The target was a ketosteroid isomerase homolog from Catalinimonas alkaloidigena.

Target sequence: MMELTKKQVVAAEEALIAAMRRNDAEALDPMLHDALIFHTPDGQRVTKAMDLDAHRSGGMVVHTFEVRERHVEIVGDTAVLSFHLNGSASVFGQPMDGQFRYLRVWKWLDRRLQVIGGSFIRIE

Starting nanobody, numbered sequentially along the chain: QVQLQESGGGLVQAGGSLRLSCAASGNINSDWPMGWYRQAPGKEREFVAGISSGSTSYADSVKGRFTISRDNAKNTVYLQMNSLKPEDTAVYYCAAASPRSFLIYWGQGTQVTVSS

All structures and binding outcomes described here were predicted by computation, and none was measured experimentally.

The L103R mutant was predicted to bind about as well as the starting nanobody, which remained the template. In CDR3, Leu103 had rested against target Phe38 and Thr40. Arginine kept Phe38, exchanged Thr40 for Phe120 and formed a salt bridge with target Asp51, perhaps only offsetting the cost of burying a charge.

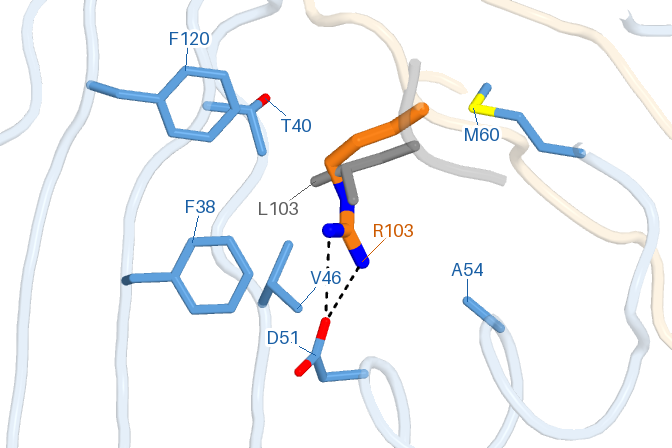
L103R near target Phe38, Asp51 and Phe120, with the old side chain gray, the new one orange and target residues blue. These views use one predicted model apiece and draw its polar contacts as dashes; only those that persist from model to model count as bonds in the text.

S52P/S101I was predicted to bind far worse. Ser52 in CDR2 had touched target Gln94, while Ser101 in CDR3 lay against target Pro41 and Phe120 and hydrogen-bonded to Asp42. Isoleucine cannot make that side-chain bond, but the mutant could not be placed reliably, and neither substitution could be singled out.

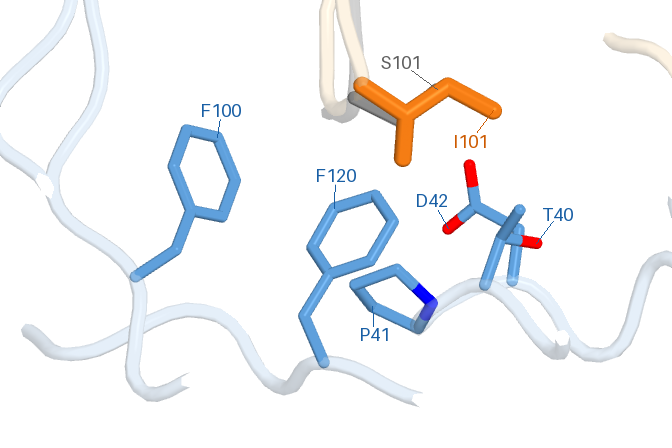
S101I near target Pro41, Asp42 and Phe120.

G50S/I104P increased predicted affinity and became the template. Ser50 added a marginal CDR2 contact with target Phe92. Pro104 retained isoleucine's contact with Phe92 but exchanged target Gly59 and Val91 for Ala54. Proline may have stiffened CDR3 in a suitable shape, although its contribution was not isolated.

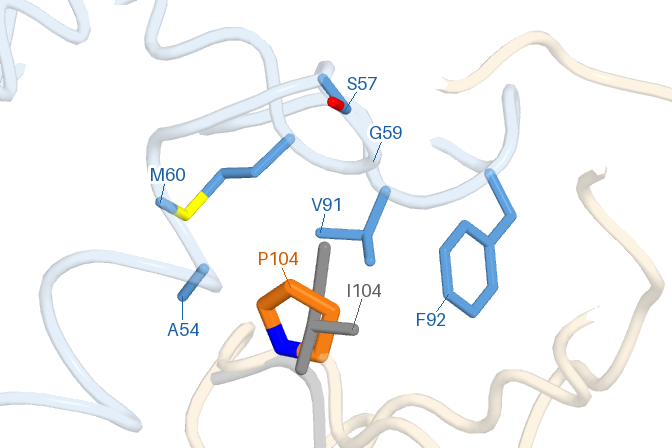
I104P among target Ala54, Gly59, Val91 and Phe92.

S98Y sharply decreased predicted affinity. Ser98 in CDR3 had hydrogen-bonded to target Asp42, and no dependable complex emerged with tyrosine, whose ring may have been too large for this polar site.

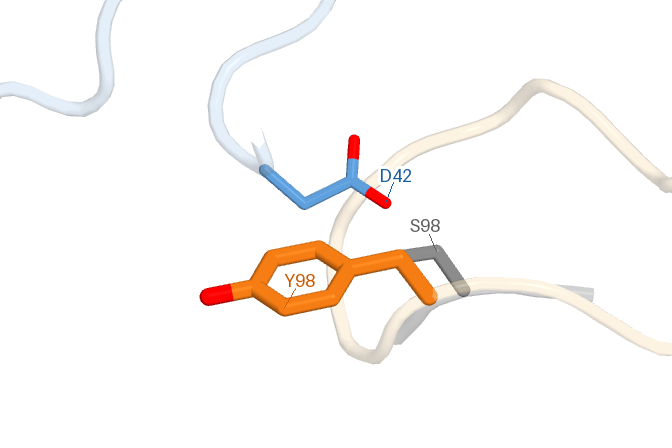
S98Y beside target Asp42.

The predicted effect of P99Y/S101Q was negative. Tyr99 made a backbone hydrogen bond to target Arg122, which proline had only grazed. Gln101 bonded to target Thr40 and Gln44 in place of Asp42. The nanobody's Gln1 and Val2 lost their bonds to target Arg45 and Gln44, so the new interactions may have come at the expense of existing ones.

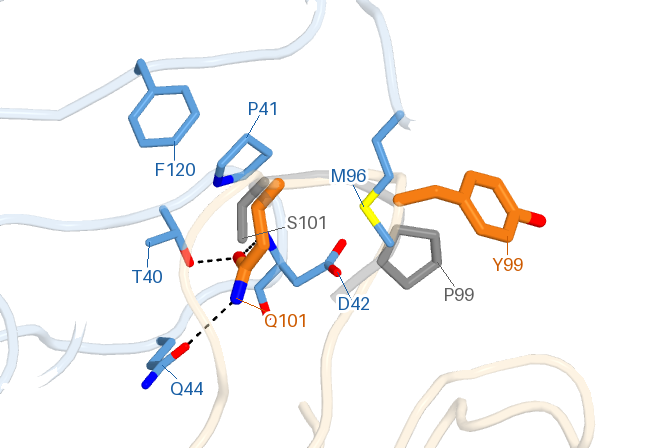
P99Y/S101Q near target Thr40, Asp42, Gln44 and Met96.

R100V/S101K/L103V was predicted to diminish binding greatly. In the template, Arg100 contacted target Asp42 and Arg122, Ser101 bonded to Asp42, and Leu103 met target Val46 and Ala54. Replacing all three left no credible binding orientation, even though lysine offered a charge complementary to Asp42.

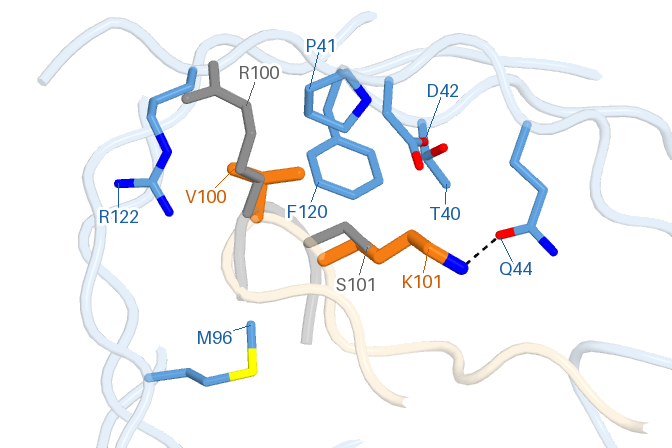
R100V/S101K near target Asp42, Phe120 and Arg122.

N27D/P33S/P99K was also predicted to bind far worse. In CDR1, Asn27 had brushed target Asp42 and Gln44, and Pro33 had rested on Gln94 and Met96; binder Pro99 lightly touched target Met96 and Arg122. The mutant's placement was uncertain. Repulsion from Asp42 and looser loops without the prolines were both plausible causes.

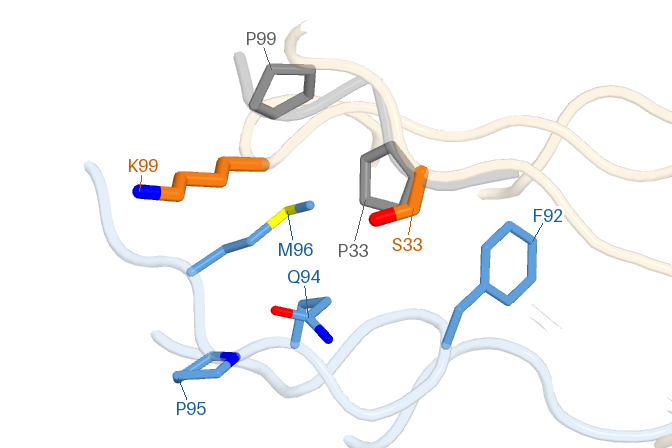
P33S/P99K, overlaid on the template's pose, near target Phe92, Gln94 and Met96.

W32H had a strongly negative predicted effect. Trp32 in CDR1 had lain against target Asp42, and the histidine mutant gave no reliable complex. The larger indole may have been needed to shelter the hydrogen bonds around Asp42 or to support the loops.

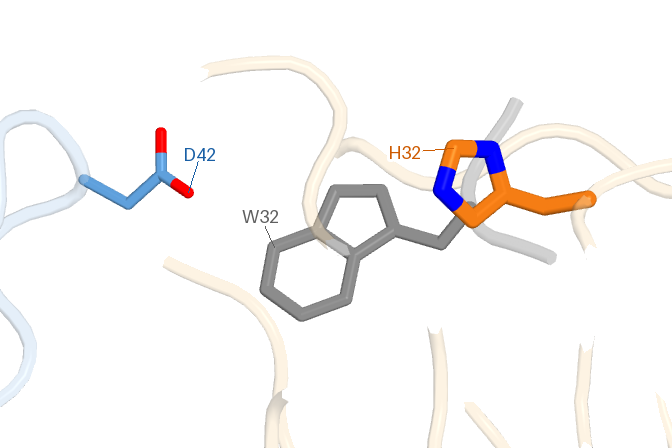
W32H beside target Asp42.

Predicted affinity decreased with S52H/S98N/Y105Q. His52 added a hydrogen bond to target Gln94, Asn98 preserved the bond to Asp42, and Gln105 replaced tyrosine's packing against target Gln44 and Met50 with a bond to Gln44. Binder Val2 and Trp32 lost their contacts with Gln44 and Asp42, suggesting that extra polar bonds did not repay the lost packing.

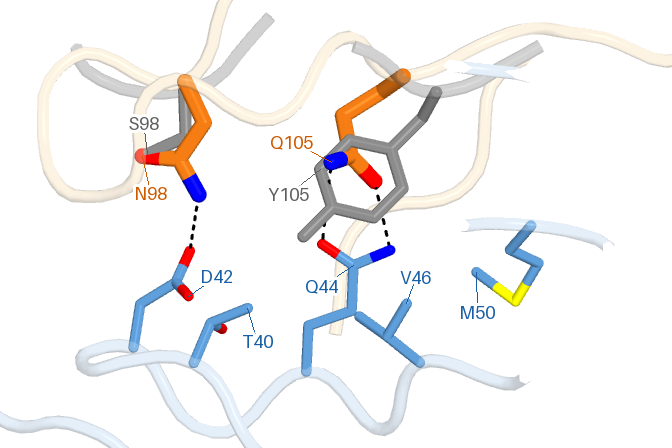
S98N/Y105Q near target Asp42, Gln44 and Met50.

P33A/S50G left predicted affinity essentially unchanged and was not carried forward. Ala33 only skimmed target Phe92 and Met96, where proline had packed against Gln94 and Met96, and position 50 remained marginal. Binder Phe47 reached Phe92, and Ser52 and Ser55 bonded to Gln94, possibly balancing the loss of CDR3 bonds to target Arg122 and Asp42.

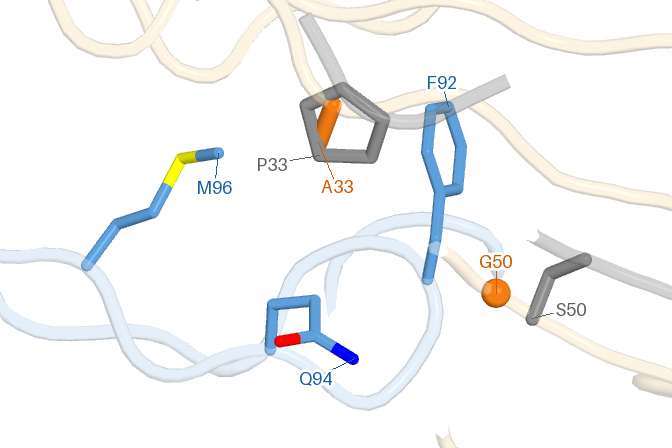
P33A/S50G near target Phe92, Gln94 and Met96.

S52Y/F102M/L103F was predicted to boost binding and became the template. Each position kept its target partners: Gln94 for Tyr52, a patch including Met96, Asp97 and Phe100 for Met102, and Val46 and Ala54 for Phe103. Binder Tyr105 gained a hydrogen bond to target Asp42. The new rings and flexible methionine may have fitted the same surfaces more closely.

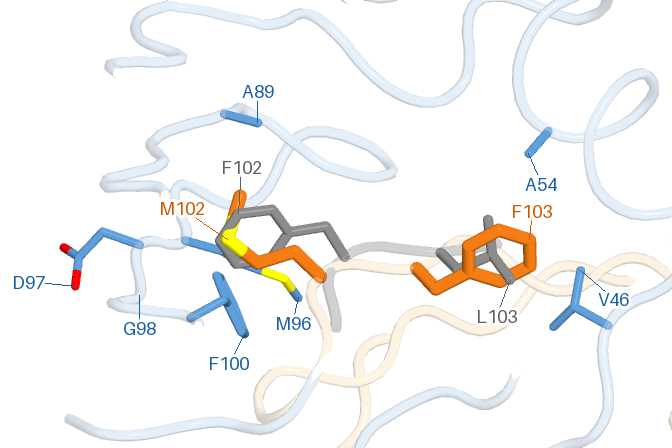
F102M/L103F among target Val46, Ala54, Met96 and Phe100.

With S101Y, predicted affinity fell steeply. Tyrosine touched more of the target, including Phe100, but hydrogen-bonded to Thr40 instead of Asp42. Binder Trp32 lost Asp42, and Pro99 lost target Met96 and Arg122. This single substitution suggested that position 101 needed a small side chain, consistent with the earlier isoleucine, glutamine and lysine mutants.

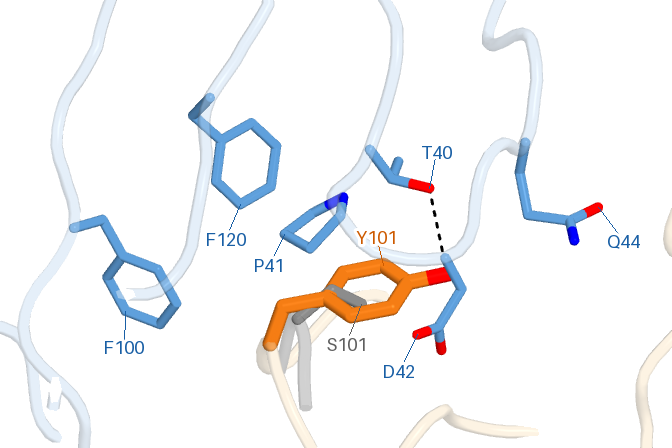
S101Y among target Thr40, Asp42, Phe100 and Phe120.

P33A alone was predicted to bind better and was adopted into the template. Alanine exchanged proline's contacts with target Gln94 and Met96 for Phe92. Binder Phe47 and Ser50 also closed against Phe92, with Ser50 hydrogen-bonding to its backbone. The earlier P33A/S50G mutant lacked this hydroxyl, which may explain its neutral result, although the templates also differed elsewhere.

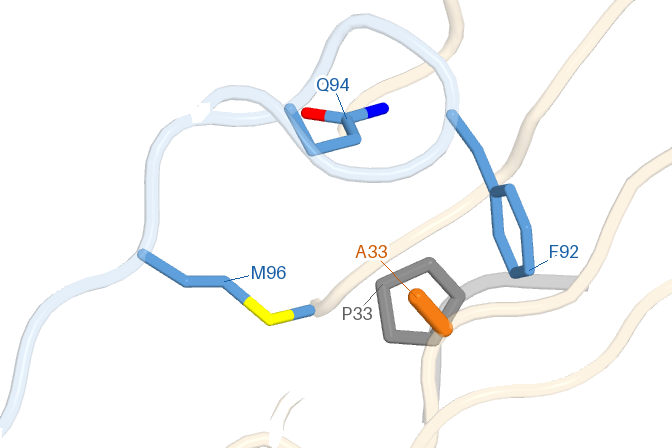
P33A near target Phe92, Gln94 and Met96.

F103L/P104I, which restored two starting residues, was predicted to bind far worse. Phe103 had spanned target Phe38, Val46, Asp51 and Ala54, whereas leucine reached only Val46. Ile104 kept target Phe92 but traded Ala54 for Gly59, Met60 and Val91, and binder Phe47 and Ser50 no longer packed against Phe92. The Phe103–Pro104 pair thus appeared to support packing beyond CDR3.

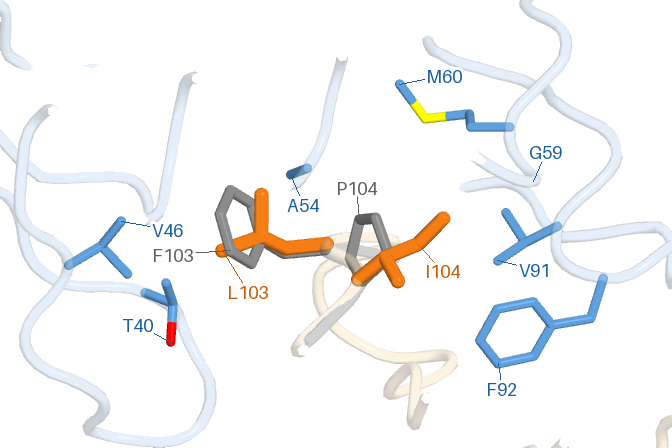
F103L/P104I among target Val46, Ala54, Met60 and Phe92.

M34F/Y52L/M102F was predicted to diminish binding. Position 34 in CDR1 remained at the fringe of target Phe92, and Leu52 kept target Gln94 but lost Met96. Phe102 touched more target residues than methionine had, yet binder Arg100 lost its backbone bond to target Arg122, and Trp106 left Phe92. Broader contact at one position apparently did not offset these losses.

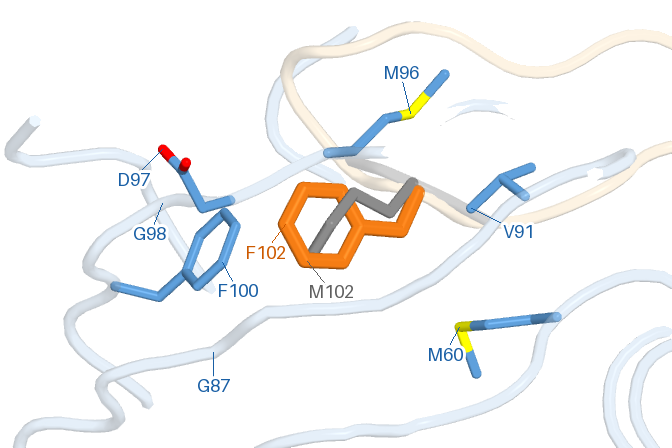
M102F among target Gly87, Val91, Met96 and Phe100.

The predicted effect of A33G/Y105R was strongly negative. It removed the alanine methyl beside target Phe92 and replaced the ring lying on target Gln44 and Met50 with a flexible, charged chain. Either change could have disrupted packing, but the modelled complex was too uncertain to tell.

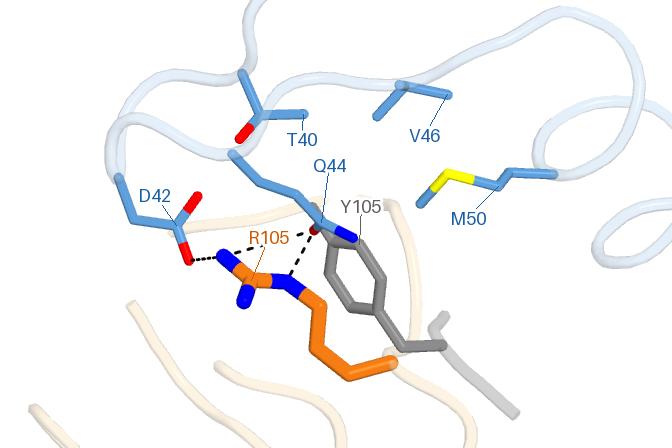
Y105R near target Asp42, Gln44 and Met50.

A33S/S50I/P99V greatly decreased predicted affinity. Ser33 only grazed target Phe92 and Gln94. Ile50 still touched Phe92 but lacked serine's hydrogen bonds to both residues, and binder Phe47 lost Phe92. Val99 kept the backbone bond to target Arg122 and added Met96, so the disturbance around Phe92 seemed the likelier cause.

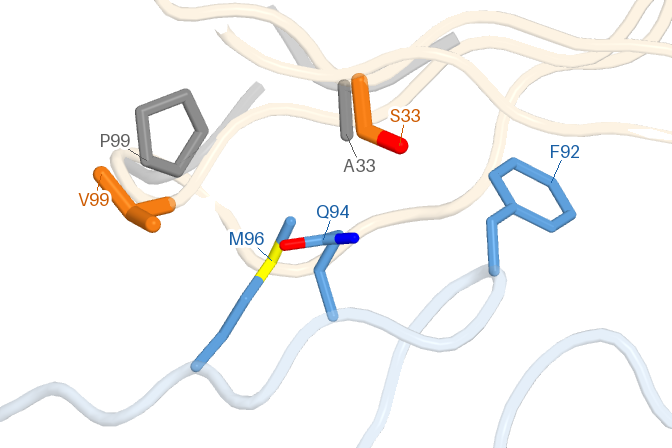
A33S/P99V near target Phe92, Gln94 and Met96.

S50G/Y52S/P99D was predicted to bind worse. Gly50 made no stable contact, Ser52 kept target Gln94 but lost Met96, and binder Ala33 and Phe47 separated from target Phe92. Asp99 retained the backbone bond to target Arg122 and touched Met96. The losses again pointed toward the Phe92 region, without excluding a cost from replacing proline.

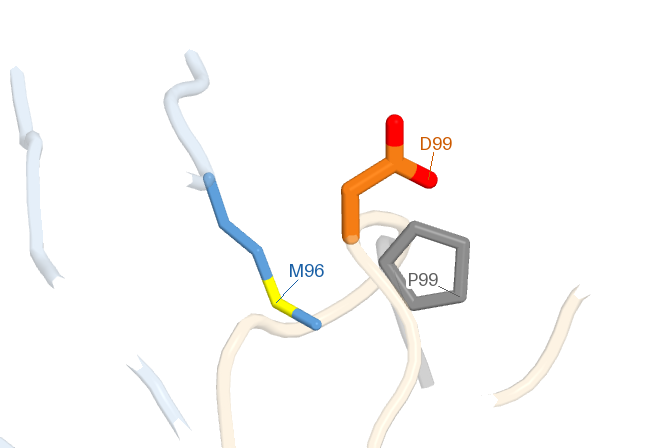
P99D beside target Met96.

The best design was the template carrying P33A/G50S/S52Y/F102M/L103F/I104P. It was predicted to bind far better than the starting nanobody, and its interface was modelled with confidence.

Final sequence: QVQLQESGGGLVQAGGSLRLSCAASGNINSDWAMGWYRQAPGKEREFVASIYSGSTSYADSVKGRFTISRDNAKNTVYLQMNSLKPEDTAVYYCAAASPRSMFPYWGQGTQVTVSS

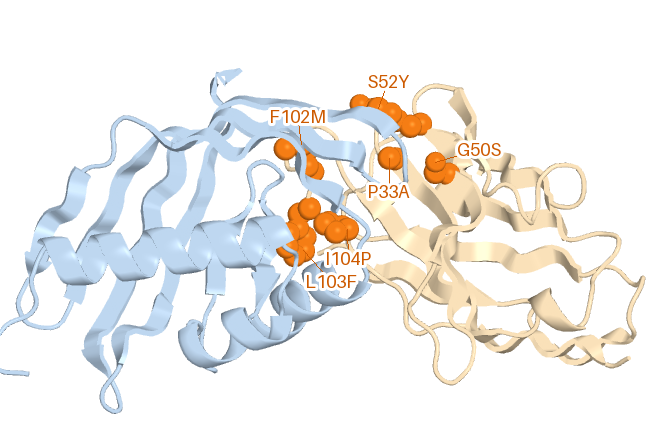
The final complex, with the target pale blue, the nanobody pale orange and side chains differing from the start as orange spheres.

Overall, the predictions favored a binder that enclosed target Phe92 while preserving a polar cluster around target Asp42. At Phe92, they preferred a small Ala33 and a hydrogen-bonding Ser50, backed by the framework aromatics Tyr37, Phe47 and Trp106, with Tyr52 covering target Gln94 and Met96. At Asp42, they favored the small hydroxyl side chains of Ser98 and Ser101, the broad ring of Trp32 and a salt bridge from Arg100. The rest of the preferred CDR3 surface was largely hydrophobic, comprising flexible Met102, aromatic Phe103, rigid Pro104 and aromatic Tyr105.

The predictions disfavored bulky residues at binder positions 98 and 101 and a smaller ring at 32. Mutants replacing Pro99 or Tyr105 were also consistently predicted to bind worse, though each carried other substitutions. Added contacts generally brought no predicted benefit when they displaced those around target Asp42 or Phe92.